The target is a DUF4318 domain-containing protein from Paenibacillus, or one domain of it: MSERFWKKLLKKGFSVELDQLPKNKQAFLDEIERYCIKEKVTYEFIERDRPAIISIDNVVYQCQVENAGRPGFVLHFKEM

The starting design is a 93-residue minibinder: SDALVERVRKKMPSMSPDAAAEADILIAGYKLAKKYRNDKKKARAVVRKVMKMGGASEEDMARLDRMFPQRAYQVLKRLEKMLQEELEKMLKQ

Structure prediction before any mutation:
């Protein structure tokens, strides 16, 4: 298998489905925190904004809401 | 899904040695990813095993090792799909 195959597999970002679009910044941050608590990961907000900057298990991500089409809206975490 | 593996195996005698070796690795990886597709706790270890079998770089292996369980689980689901796609490509050749 090629280097391209592994790079595609390991894309720097991942997504989490949302039940609904967060109506404001606080609701957006609450959804991120709810996910982290549910998954029992260690997290720390670096910037509580839109997009958010958050450390999860010592890896820093930029997180924002995206329209993913079929599943609807998602929290997309892109490793910085 | 077992049907996909059997079709590829039937085509392997007509492949070049390099292609047949690649097919063996793809089949082994696909079976592992499929077997553990619903096992979040083992997901990272399964992905790591397939990556090692497939000759992934030390850099890529280190990146996997830093993933938390839910992230690794999403990678396992993607791995199964990507391996299935590679096997399907071999049947079109």
């Amino acid at each position: 298998m090629s280097e391209r195959f592994w790079k595609k597999l390991l894309k720097k970002g991942f997504s989490v489905e949302l039940d609904q679009l967060p109506k404001n910044k606080q609701a957006f941050l609450d959804e991120i925190e709810r996910y982290c608590i549910k998954e029992k990961v260690t997290y720390e907000f670096i910037e509580r904004d839109r997009p958010a900057i958050i450390s999860i298990d010592n890896v820093v991500y930029q997180c924002q809401v995206e329209n993913a089409g079929r599943p609807g809206f998602v929290l997309h975490f892109k490793e910085m | 899904s077992d049907a996909l593996v059997e079709r590829v195996r039937k085509k392997m005698p007509s492949m070049s040695p390099d292609a047949a070796a690649e097919a063996d690795i793809l089949i082994a990886g696909y079976k592992l990813a499929k077997k553990y597709r619903n096992d979040k706790k083992k997901a990272r270890a399964v992905v790591r095993k397939v990556m090692k079998m497939g000759g992934a770089s030390e850099e890529d292996m280190a990146r996997l090792d830093r993933m938390f369980p839910q992230r690794a689980y999403q990678v396992l689901k993607r791995l199964e799909k990507m391996l299935q796609e590679e096997l399907e490509k071999m049947l079109k050749q």

The site has two parts. The target's N-terminal stretch, mostly helical, presents hydrophobic M1, F5, W6, L9 and L10. Beyond it lies a mixed surface, where the target's F14, Y35, I56, V59 and Y61 sit among its acidic E39, D57 and E79. All structures here are computed, and each substitution's effect is inferred from the predicted interface rather than measured.

## Trial 1: positions 51 and 56

M51->K/A56->V is predicted to be tolerated, but is not kept. In helix 3, lysine retains methionine's contact with target W6 and loses target L10, while the loop valine lets go of target W6. New packing by binder V50 and L64 may compensate.

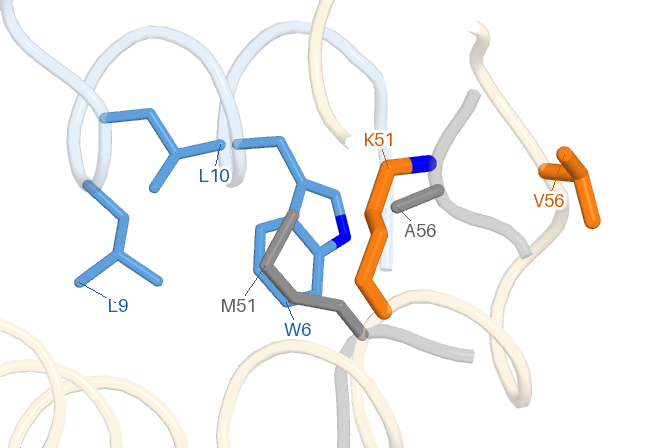
M51->K/A56->V beside target W6, L9 and L10, with old side chains gray, new ones orange and target residues blue. Throughout, dashed lines are the polar contacts of just the one model drawn; only those that persist from model to model count as bonds in the text.

## Trial 2: positions 22 and 75

E22->L/V75->W is predicted to be damaging. Leucine in helix 2 cannot make glutamate's hydrogen bond to the backbone of target M1, and the bulky tryptophan in helix 5 meets target L10 instead of L9. Two contacts with target E39 also disappear. Either substitution could be responsible.

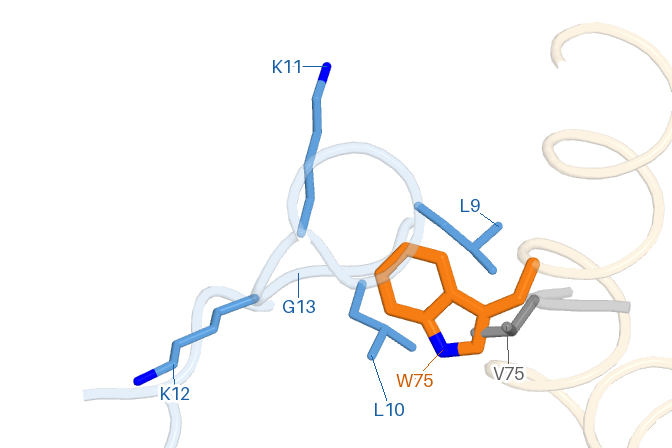
V75->W beside target L9 through G13.

## Trial 3: position 51

M51->W is predicted to be damaging. Methionine lies against target W6 and L10, whereas the variant cannot be placed reliably. A rigid double ring may fit poorly where flexible methionine or lysine is accommodated.

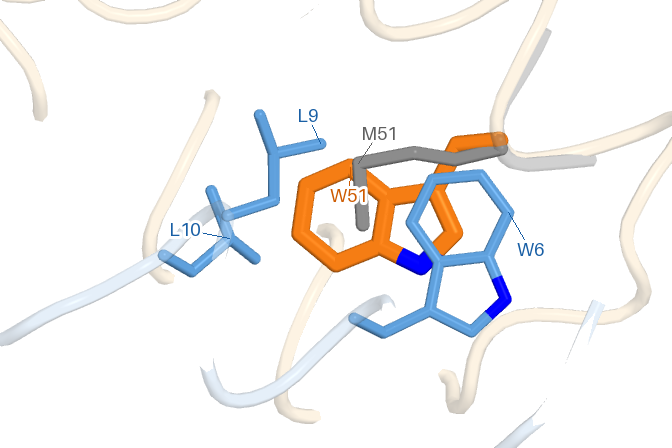
M51->W with target W6, L9 and L10.

## Trial 4: positions 55 and 74

G55->A/Q74->D is predicted to be tolerated, with no gain, so the starting design stays. Loop position 55 only grazes target W6 either way. In helix 5, the shorter aspartate gives up glutamine's contact with target F14 and hydrogen bond to the target S15 backbone, suggesting that neither is essential here.

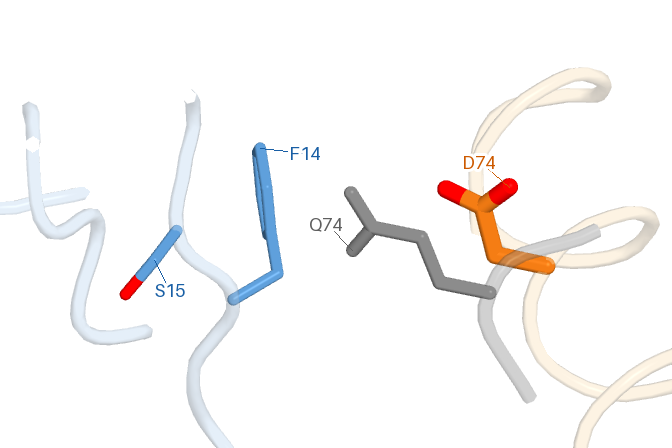
Q74->D with target F14 and S15.

## Trial 5: positions 71 and 82

R71->D/M82->W, both in helix 5, is predicted to be severely damaging. Arginine had reached the target's K11 backbone and F14, and methionine its F5, K8 and L9. No reliable arrangement emerges for the variant, and the charge reversal cannot be separated from the added bulk.

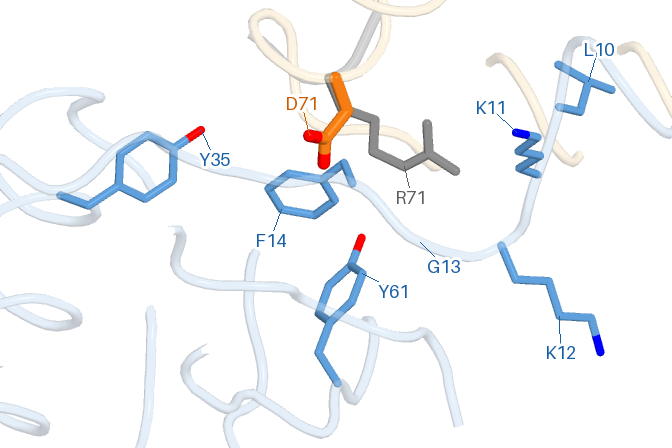
R71->D laid onto the earlier design's pose, near target K11, F14, Y35 and Y61.

## Trial 6: positions 54 and 68

The prediction for G54->M/F68->M is damaging. Binder M54, in helix 3, gains contacts with target M1 and W6, but loop residue 68 loses its hold on target F14, Y35, V41 and I56. Losing the broad aromatic ring may outweigh the gain.

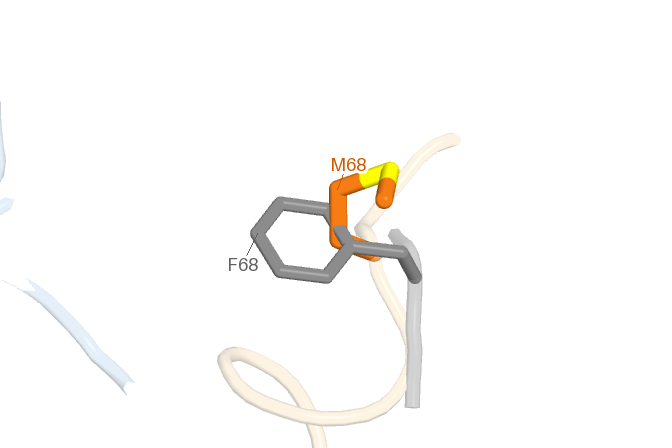
F68->M, with the old binder laid onto the new pose and no target residue close enough to draw.

## Trial 7: positions 47 and 63

V47->N/R63->Q is predicted to be tolerated, and is not carried forward. The helix 3 valine hardly reaches target L9 to begin with. In helix 4, glutamine preserves arginine's packing and backbone hydrogen bond at target L10, while binder R66 takes over the salt bridge to target E79, perhaps offsetting its loss.

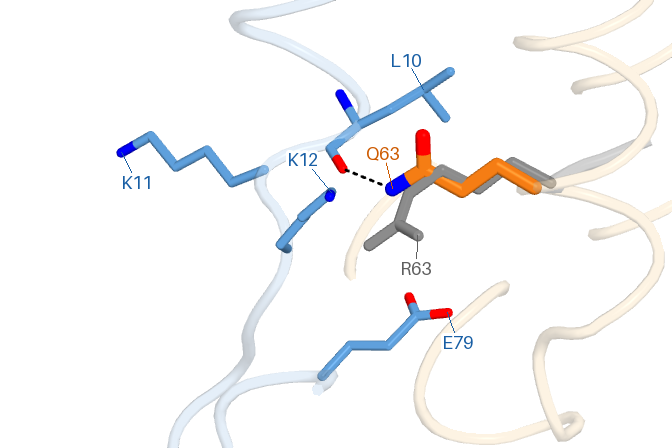
R63->Q with target L10, K11, K12 and E79.

## Trial 8: positions 79 and 82

L79->R/M82->G is predicted to be highly damaging. Both original helix 5 residues cover target F5 and L9, and the variant has no dependable placement. Putting a charge into this oily patch while removing a neighboring side chain probably disrupts the packing.

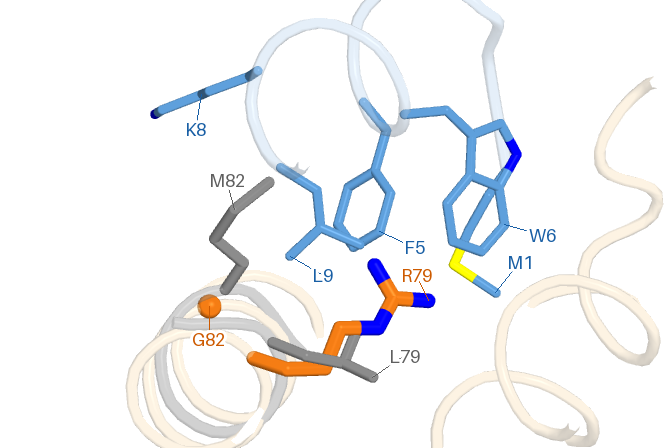
L79->R/M82->G laid onto the earlier design's pose, beside target F5, K8 and L9.

## Trial 9: position 71

R71->Q is predicted to be advantageous and gives the new best design so far. Arginine had contacted the target's K11 backbone and F14; glutamine instead rests against target E79 and hydrogen-bonds to it.

Elsewhere, binder K40 switches its salt bridge from target E39 to D57, binder M67 meets target L10, and binder F68 leaves target F14. The benefit may come from this wider rearrangement as much as from the new bond.

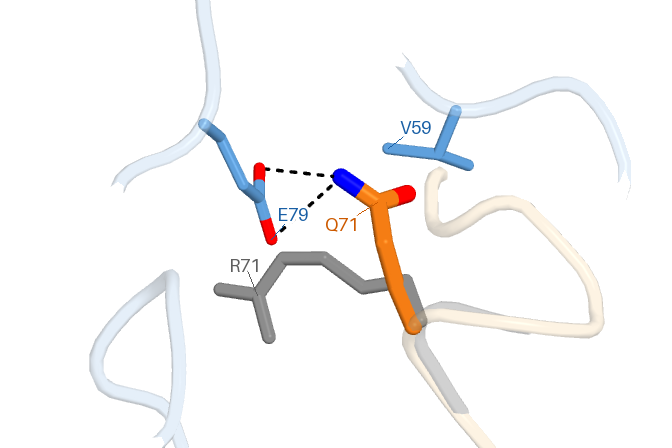
R71->Q with target V59 and E79, the old binder laid onto the new pose.

## Trial 10: positions 40 and 78

K40->R/R78->E is predicted to be severely damaging. In helix 5, binder R78 donates hydrogen bonds to the backbone of target L9, K11 and G13, which glutamate cannot do. The binder shifts, and position 40 in helix 3 loses its bonds to target K40 and D57. The missing backbone anchor is a plausible cause.

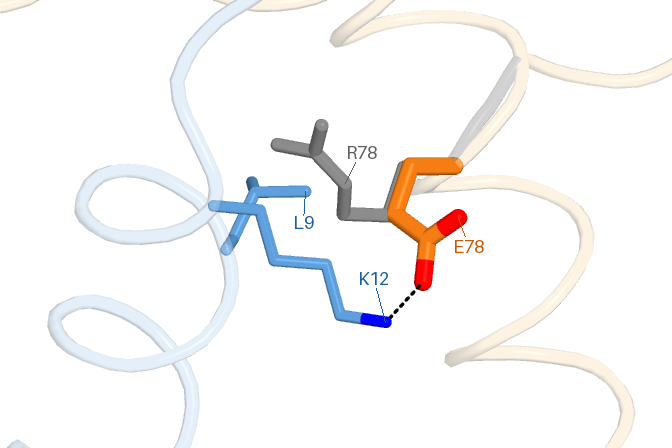
R78->E with target L9 and K12, the old binder laid onto the new pose.

## Trial 11: positions 40 and 60

K40->R/D60->H is predicted to be advantageous, and both substitutions are kept. Arginine's broad charged group bridges target E39 as well as D57, and its side chain touches target V41. In helix 4, histidine trades aspartate's salt bridge with target K7 for a hydrogen bond to target E3 and added packing against target E3 and W6.

Either could supply the gain. Since binder R40 is compatible with the site here, suspicion for trial 10 falls on R78->E.

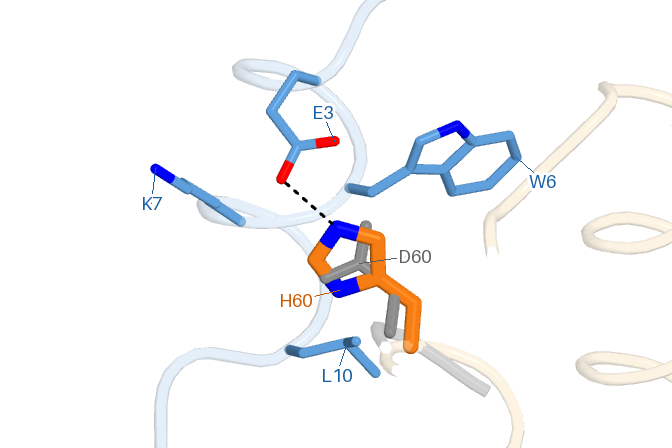
D60->H with target E3, W6, K7 and L10.

## Trial 12: position 25

I25->T is predicted to be strongly damaging. This helix 2 position only brushes target M1 in either form, yet binder Q70 and Q71 lose target V59, and Q70 its hydrogen bond to target Y61. Isoleucine may support the binder's own fold in a way that smaller, polar threonine cannot.

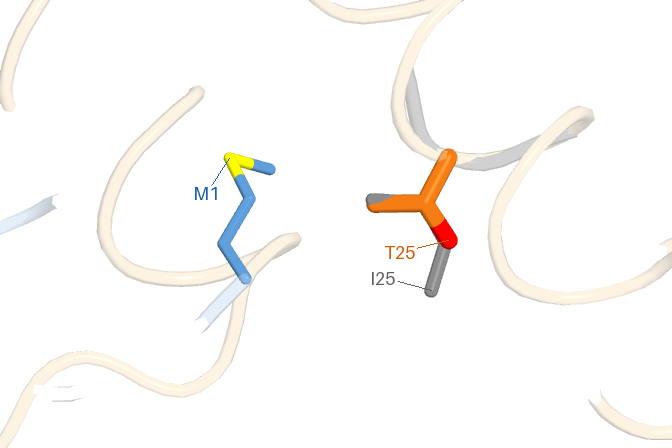
I25->T with target M1, the old binder laid onto the new pose.

## Trial 13: positions 54 and 82

G54->Y/M82->W is predicted to be very damaging. Tyrosine adds packing against target M1 and W6, but tryptophan exchanges target K8 and L9 for M1, and binder L26 loses target M1. Both variants containing W82 fare badly, hinting that flexible methionine fits better, though neither isolates it.

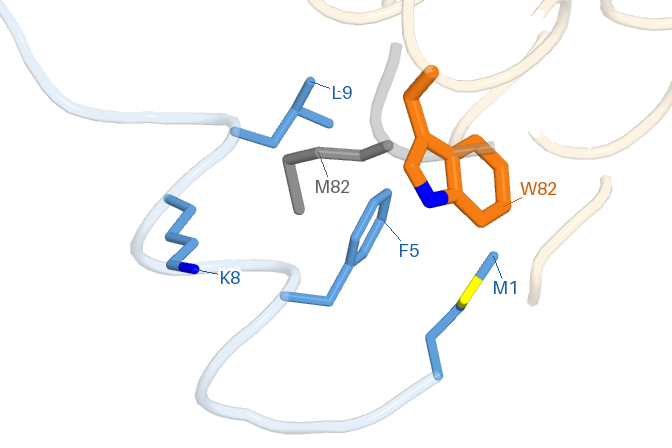
M82->W with target M1, F5, K8 and L9.

## Trial 14: position 71

Q71->N is predicted to be severely damaging. Asparagine hydrogen-bonds to target E79 and Y61, but, one methylene shorter, loses glutamine's packing against target V59 and E79. Reach and fit seem to matter more than an extra hydrogen bond.

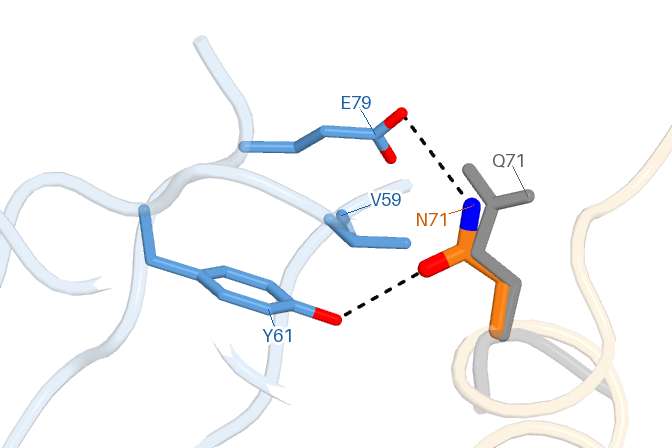
Q71->N with target V59, Y61 and E79.

## Trial 15: position 39

D39->N, which removes a negative charge from a binder loop, is predicted to be damaging. Neither residue makes lasting contact with the target, so the contacts do not explain this result.

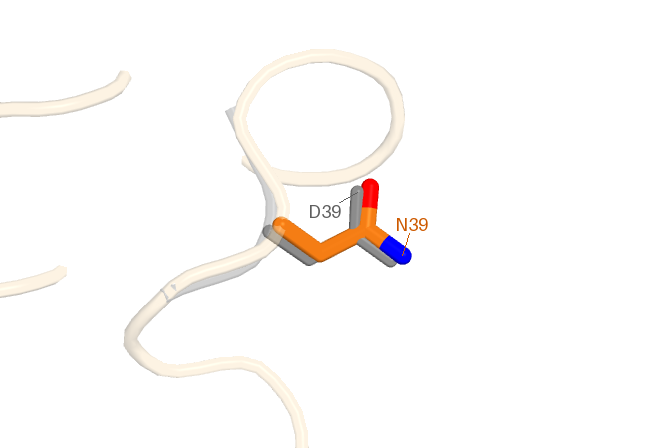
D39->N, with no target residue close enough to draw.

## Trial 16: positions 63 and 81

R63->Q/K81->L is predicted to be advantageous, and both join the best design so far. Glutamine stays against target L10 but drops arginine's backbone hydrogen bond, while position 81 in helix 5 remains off the interface. Both remove a positive charge, but the contacts offer no explanation for the gain.

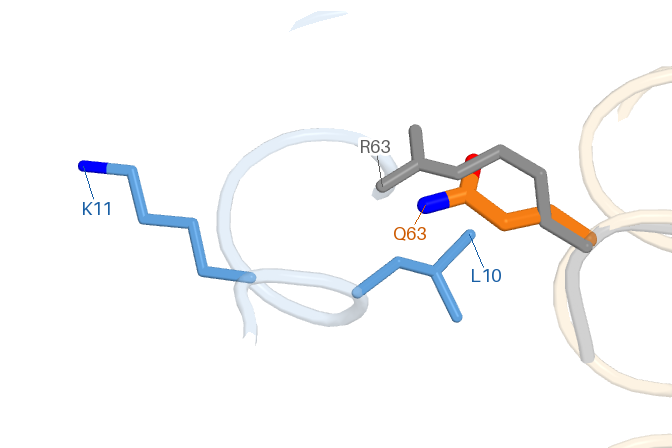
R63->Q with target L10 and K11.

## Trial 17: positions 70 and 75

Together in helix 5, Q70->L/V75->R is predicted to be damaging. Glutamine had nestled against target I56, V59 and Y61, hydrogen-bonding to the last; leucine moves to target F14 and Y35. Arginine keeps valine's contact with target L9 and adds backbone hydrogen bonds and a salt bridge to target E79, apparently without making up for the losses.

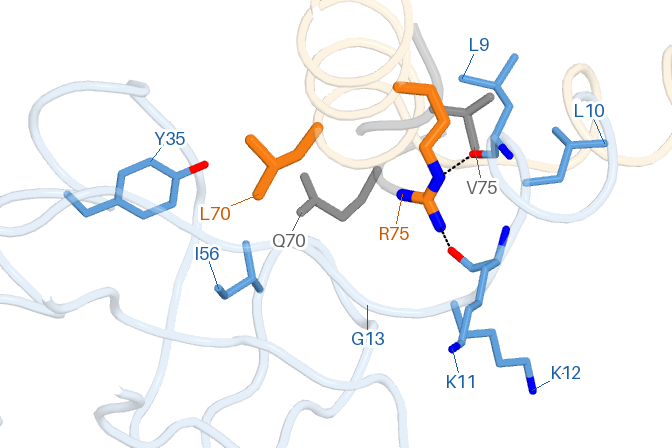
Q70->L/V75->R with target L9 through G13, Y35 and I56.

## Trial 18: position 75

Alone, V75->R is predicted to be severely damaging. Arginine bonds to target E79 and the backbone of target L9, L10 and K11, but binder R40 loses target V41 and D57, and binder F68 loses target V59. Replacing compact valine seems to buy local bonds at the expense of the wider fit.

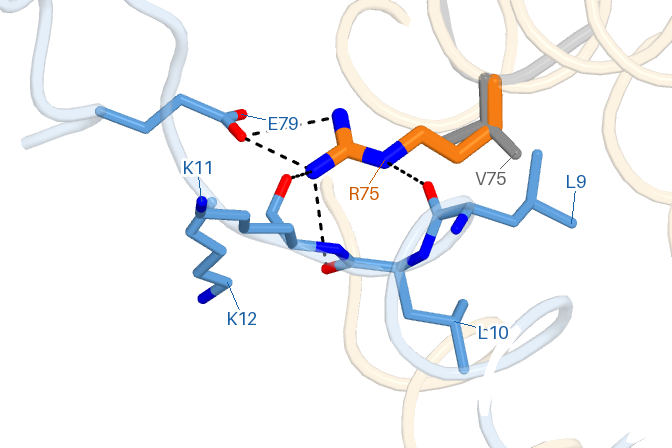
V75->R with target L9 through K12 and E79, the old binder laid onto the new pose.

## Trial 19: position 70

Q70->L by itself is predicted to be highly damaging. Leucine touches target F14 and I56 but leaves target V59 and cannot hydrogen-bond to target Y61. Binder R40 again loses target V41 and D57, suggesting that glutamine helps align this side of the interface. Each substitution from trial 17 fares worse alone than the pair does, so their effects do not simply add.

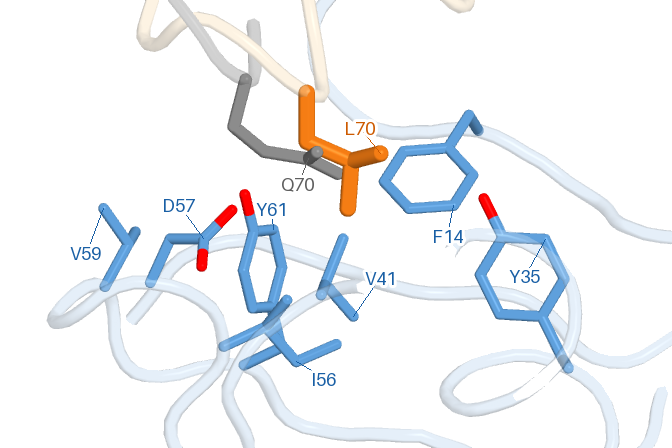
Q70->L with target F14, I56, V59 and Y61.

## What this target wants

The best design overall carries K40->R/D60->H/R63->Q/R71->Q/K81->L and has a confidently modelled interface, predicted to be far better than the starting one: SDALVERVRKKMPSMSPDAAAEADILIAGYKLAKKYRNDRKKARAVVRKVMKMGGASEEHMAQLDRMFPQQAYQVLKRLELMLQEELEKMLKQ

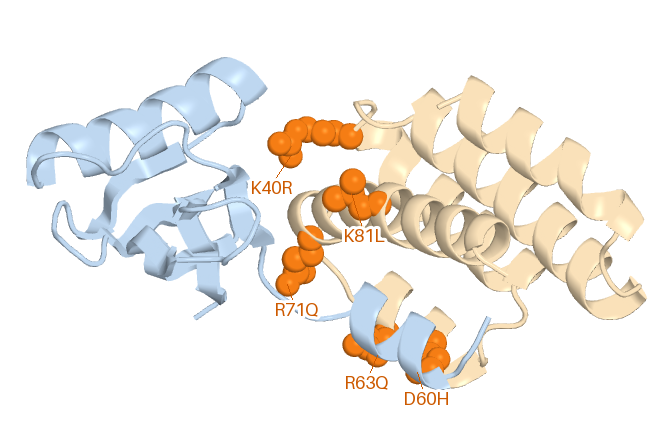
The final complex, with the target pale blue, the binder pale orange and side chains that differ from the start as orange spheres.

The predictions favor hydrophobic side chains of moderate size against the target's N-terminal stretch. Binder M51, V75, L79 and M82 cover target F5, W6, L9 and L10, with binder H60 alongside. A hydrogen-bond donor also appears important at binder position 78, where arginine grips the target backbone as that helix ends.

On the mixed surface, they favor polar side chains long enough to both pack and bond: binder Q70 at target Y61, binder Q71 at target E79, and binder R40 between target E39 and D57.

They disfavor tryptophan at binder position 51, arginine at 75, leucine at 70 and a shorter amide at 71. Paired substitutions also warn, less directly, against tryptophan at 75 or 82, an acid at 78, losing the ring at 68, and stripping hydrophobic character from 79 and 82. Finally, the predictions favor keeping binder I25 and D39, although these have little or no contact with the target.